The target was a BRCT domain of mouse PAX-interacting protein 1: PGGKPCSQHIISVTGFVDNDRDDLKLMAYLAGAKYTGYLCRSNTVLICKEPSGLKYEKAKEWRIPCVNAQWLGDILLGNFEALRQVQYS

The starting binder was a 116-residue nanobody: QVQLQESGGGLVQAGGSLRLSCVASGRTISRDAMVWFRQAPGKERKFVAAIDSGGTHYAESVKGRFTISRDNAKNTVHLQMNSLKPEDTAVYYCHSVDDKTDAEYWGKGTQVTVSS

Residues are numbered sequentially along each chain, not by an antibody scheme. At the site, the target's G37 and Y38 lay against a nonpolar binder surface formed by A33, V35, F47, A50 and V97. The binder's CDR3 also met a polar patch containing target T14, R21, D22, K25 and K55. All structures and outcomes here were computed, not measured.

The first round tried V35G in CDR1, where the valine rested against target Y38. Grafting it onto the starting design, the first baseline, loosened the predicted grip. No reliable pose emerged, perhaps because glycine left the aromatic ring unsupported.

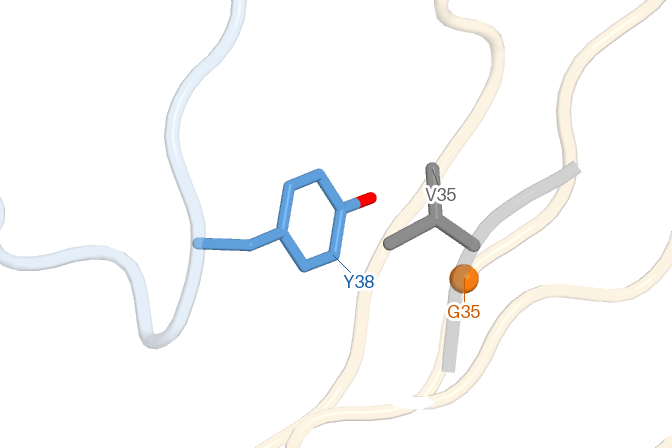
V35G beside target Y38, with the old side chain gray, the new residue orange and target residues blue. These views use one predicted model apiece and draw its polar contacts as dashes; the description keeps to bonds found in a majority of the models.

Next came G54Q, at a CDR2 position with no consistent target contact. The variant gained predicted affinity and became the baseline. The glutamine found no steady partner either, and binder A33 lost its packing on target G37, so the contacts did not explain the gain.

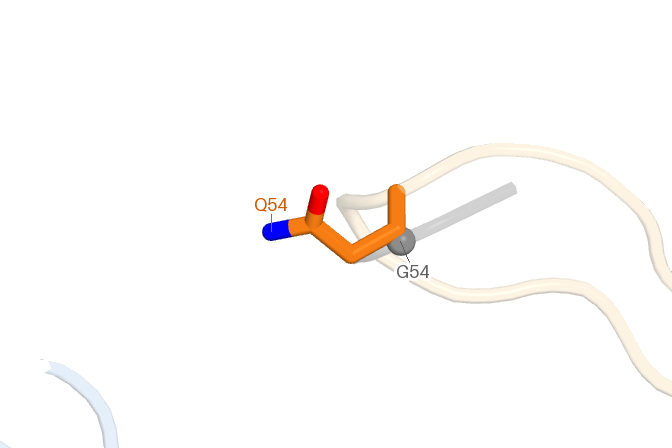
G54Q, with no target residue near enough to draw.

D102Y replaced a CDR3 aspartate that hydrogen-bonded to target T14 and formed salt bridges with R21 and K55. Computed binding was far weaker, with no dependable pose. A bulky, neutral ring probably could not replace a carboxylate between two positive side chains.

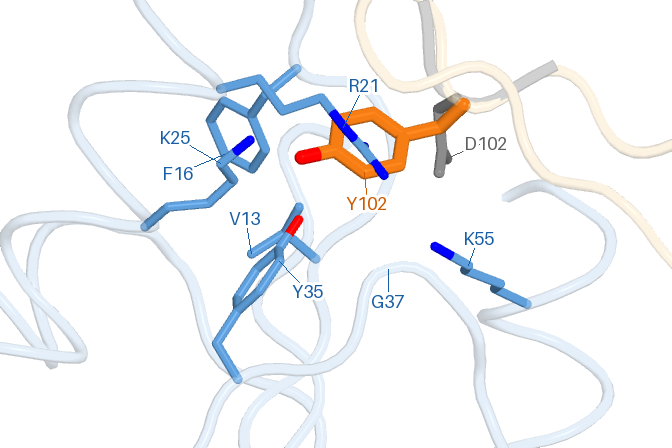
D102Y laid onto the earlier pose, near target R21, K25 and K55.

A33H enlarged a CDR1 residue that now only grazed target Y38. It was a large loss for predicted binding. The histidine did pack on target G37, but its ring may have crowded a space better suited to alanine.

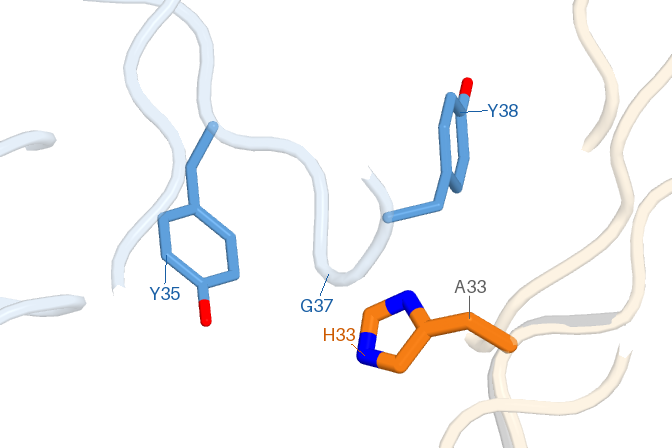
A33H with target Y35, G37 and Y38.

D99M and E104P were tried together in CDR3. D99 had a backbone hydrogen bond to target R21 and a salt bridge with K25, though it sat near the like-charged D22; E104 leaned on target K55. With both mutations, modelled binding came out far weaker than the baseline's, and the pose was uncertain. Lost charge or a proline-distorted loop could have been responsible.

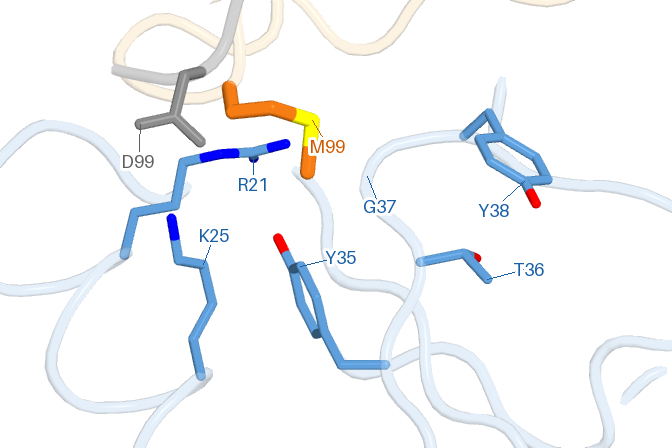
D99M laid onto the earlier pose, near target R21 and K25.

D102G removed the side chain that engaged target T14, R21 and K55. Adding it to the baseline greatly loosened the predicted grip and left no trustworthy pose. Since glycine fared poorly as tyrosine had, the missing carboxylate seemed a better explanation than bulk alone.

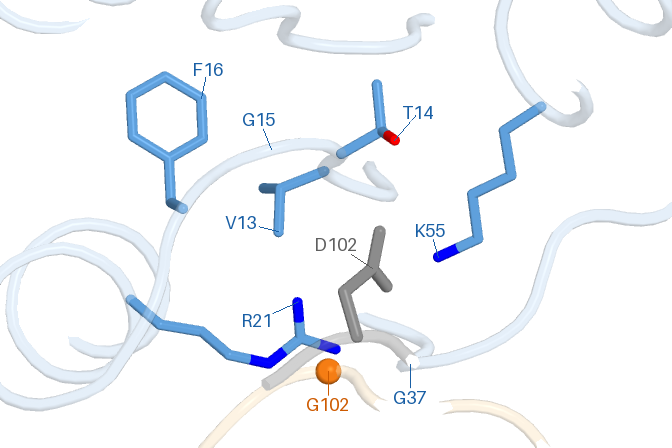
D102G with target T14, R21 and K55.

The following round paired V97L with K100G in CDR3. V97 packed against target G37 and Y38, while K100 shared a backbone hydrogen bond with target D18 and a salt bridge with D22. Predicted affinity fell sharply, and the binder could not be placed reliably. Leucine may have been too large, or glycine may have cost both charge pairing and loop rigidity.

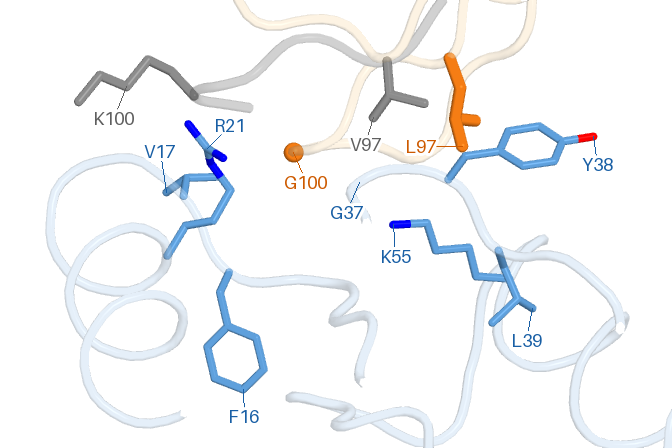
V97L and K100G with target V17, R21, G37 and Y38.

E104R reversed the charge of the residue lying against target K55. The computation gave much weaker binding and no credible pose. A long, positive side chain was plausibly unwelcome beside that lysine.

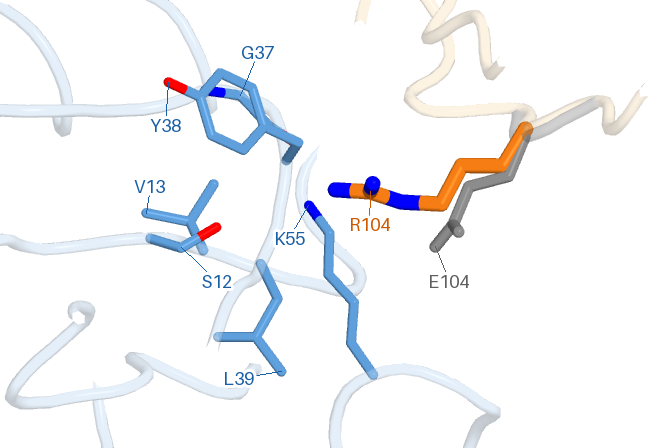
E104R laid onto the earlier pose, near target Y38, L39 and K55.

D52E added one methylene to a CDR2 aspartate that only brushed target Y38. It was a gain for predicted binding and joined G54Q in the baseline. The glutamate packed against target T36 and Y38 and hydrogen-bonded to the G37 backbone. Binder A33 regained its contact with target G37, and Q54 now bonded to the backbone of target Y35. The extra reach apparently helped seat CDR2 along this loop.

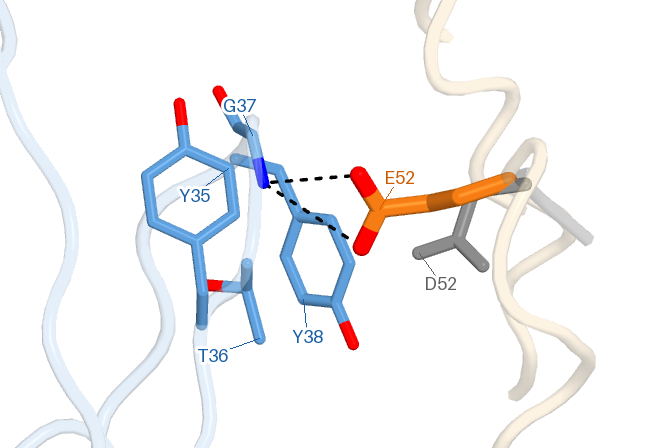
D52E with target Y35, T36, G37 and Y38.

E104L changed a glutamate that by now only skimmed target L54 and K55. With it, predicted binding came out far below the baseline. Leucine packed on both residues, but binder Q54 lost its bond to target Y35. Closer packing here may have disturbed the fit elsewhere.

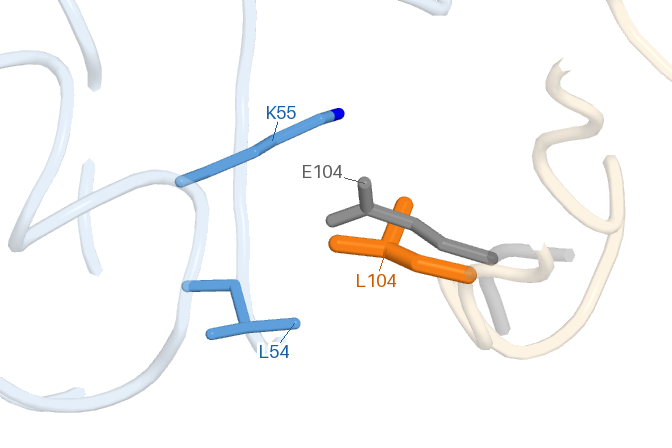
E104L with target L54 and K55.

D102T altered the aspartate holding target T14, R21 and K55, which in this baseline also bonded to the G15 backbone. Introducing it slackened the predicted grip severely, and no firm pose resulted. Threonine can hydrogen-bond, but presumably could not make up for the salt bridges.

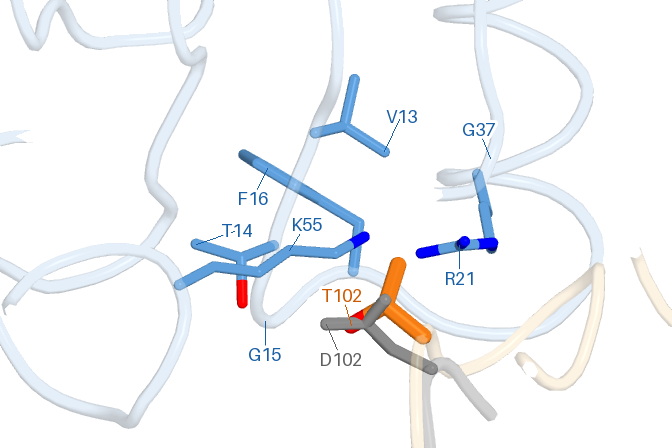
D102T laid onto the earlier pose, near target T14, G15, R21 and K55.

H57D and E104S came together. H57, in CDR2, had only glancing contact with target Y38, as E104 did with target L54 and K55. The variant gained predicted affinity, and both mutations were carried forward. D57 formed a salt bridge with target K34, while S104 made no lasting contact. The new charge pair was a plausible cause, though neither mutation was tested alone.

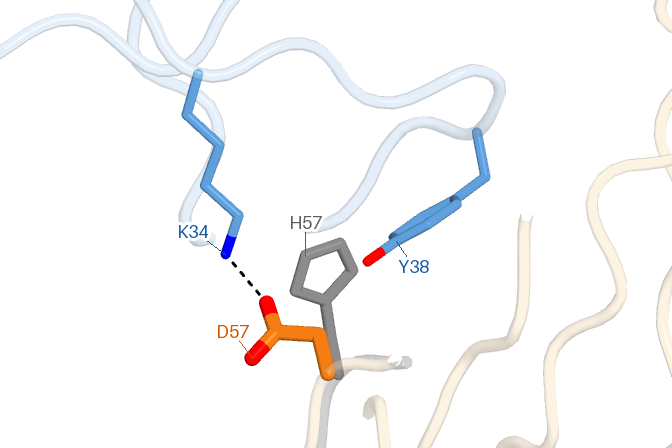
H57D with target K34 and Y38.

D102T was then tried on this baseline, where the aspartate still engaged target T14, R21 and K55. Computed binding was again far weaker, with the pose unresolved. The added salt bridge in CDR2 apparently could not compensate.

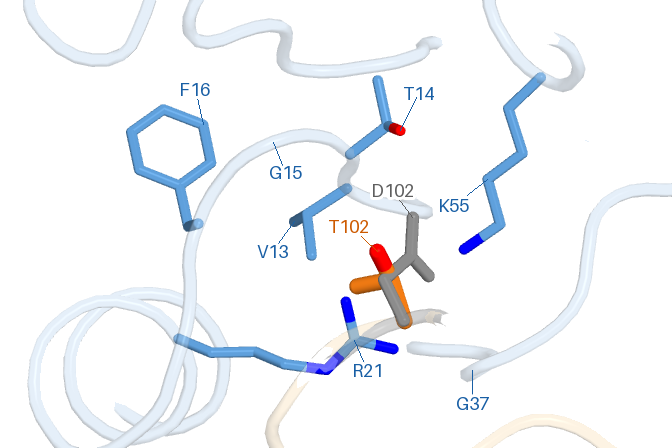
D102T overlaid on the preceding baseline's pose, near target T14, R21 and K55.

T101F put an aromatic ring at a CDR3 position that scarcely reached target V17. It was a heavy loss for predicted binding. The ring packed on target V17 and D18, while neighbouring binder D102 traded its packing on target R21 and K55 for contacts with G15. Accommodating the ring may have pushed D102 into a poorer position.

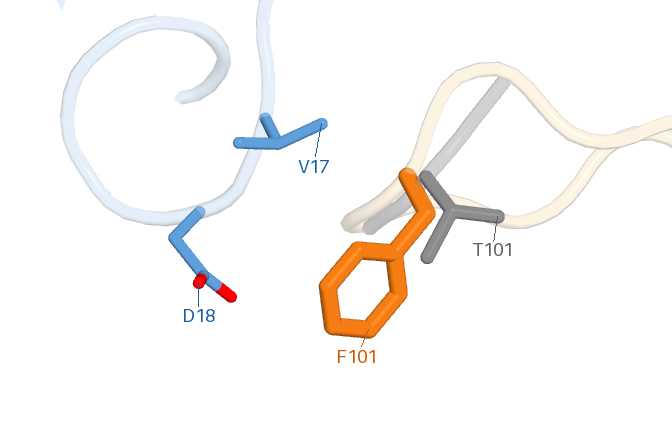
T101F with target V17 and D18.

E52D shortened the residue contacting target T36, G37 and Y38. With this reversion, modelled binding came out far weaker than the baseline's. The aspartate held no steady contact, and binder A33 and Q54 lost their links to target G37 and Y35. Because the charge was unchanged, length appeared to be what mattered.

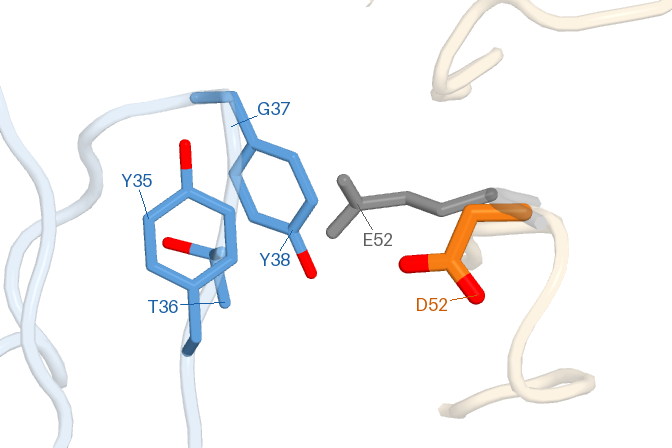
E52D with target Y35, T36, G37 and Y38.

D57E lengthened the acid paired with target K34. Grafting it on left the predicted grip about unchanged, and the baseline kept D57. The salt bridge persisted, probably because a flexible lysine could meet either length.

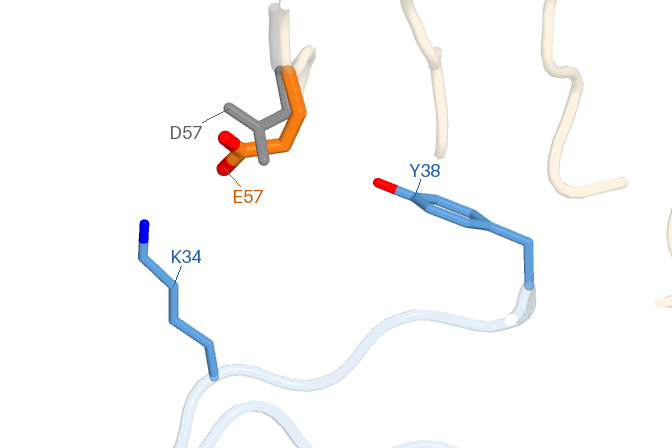
D57E with target K34 and Y38.

Another round combined A50H and D99L. A50, in CDR2, sat against target Y38, and D99 made its backbone bond to target R21 near the like-charged D22. Predicted affinity dropped steeply. H50 still touched Y38, and L99 kept the bond while packing on target R21 and G37, but the pose shifted. Binder F47, E52 and Q54 lost contacts with target C40, Y38 and Y35, respectively. Either new side chain might have displaced the binder.

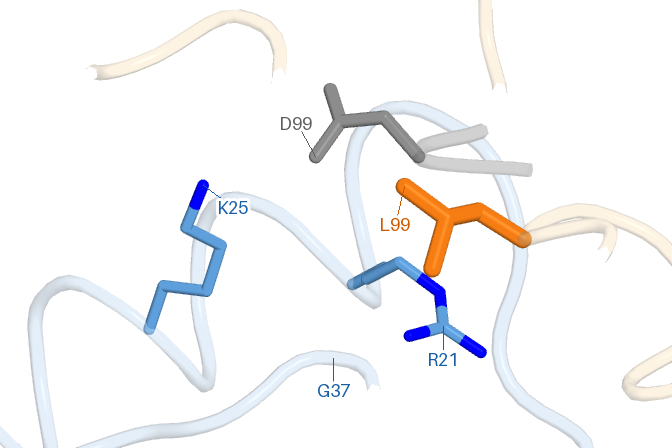
D99L with target R21, K25 and G37.

E52D was also paired with Q54R, changing the residues bonded to the target backbone at G37 and Y35. Computed binding was much weaker. D52 merely grazed target Y35, and R54 target Y29, while binder A33 and D102 lost packing on target G37 and K55. E52D alone had already been costly, so the arginine's share was unclear.

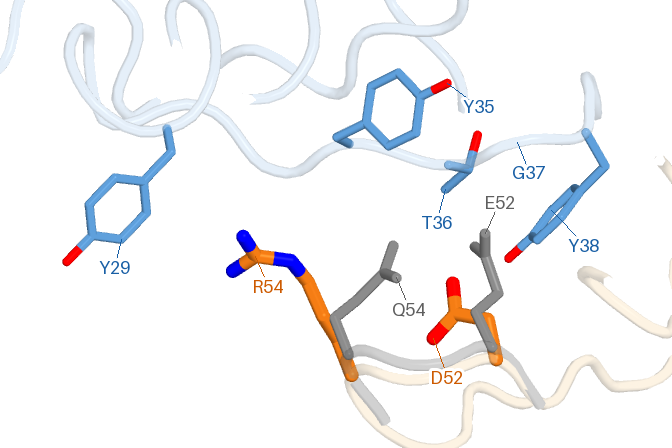
Q54R and E52D with target Y29, Y35, G37 and Y38.

D57L and D102N neutralised the acids paired with target K34 and with R21 and K55, respectively. Together they were a large loss for predicted binding, leaving no convincing pose. Asparagine nearly matches aspartate in shape, which suggested that charge mattered, but D57L could also have contributed.

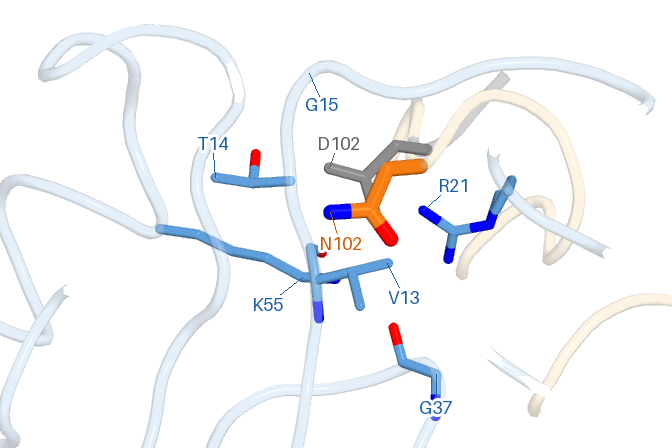
D102N laid onto the earlier pose, near target T14, R21 and K55.

The best design carried D52E, G54Q, H57D and E104S, and was predicted to bind far better than the start, with a confidently modelled interface: QVQLQESGGGLVQAGGSLRLSCVASGRTISRDAMVWFRQAPGKERKFVAAIESQGTDYAESVKGRFTISRDNAKNTVHLQMNSLKPEDTAVYYCHSVDDKTDASYWGKGTQVTVSS

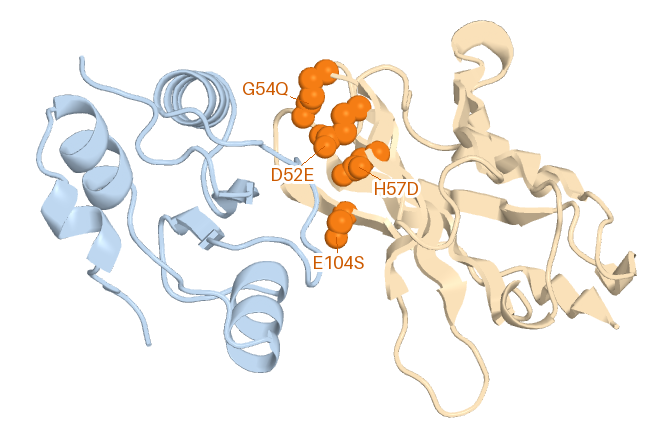
The final complex, with the target pale blue, the binder pale orange and side chains differing from the start as orange spheres.

Overall, the predictions favored an aspartate at binder position 102, facing target T14, R21 and K55; every replacement tried fared far worse. Around target G37, Y38 and C40, they favored a nonpolar surface of compact A33, V35, A50 and V97 alongside aromatic F37 and F47. In CDR2, they preferred a glutamate at 52, long enough to reach the target backbone, a glutamine at 54, and an acid of either length at 57 opposite target K34. Binder E44 and K100 supplied further salt bridges to target R41 and D22.

The models disfavored shortening 35 or 52 and adding rings at 33 or 101. At 104, serine was accepted alongside H57D, whereas arginine and leucine were costly. Extra packing was best avoided when it came at the expense of existing contacts with the target's Y35 to Y38 loop or its R21 and K55 pair.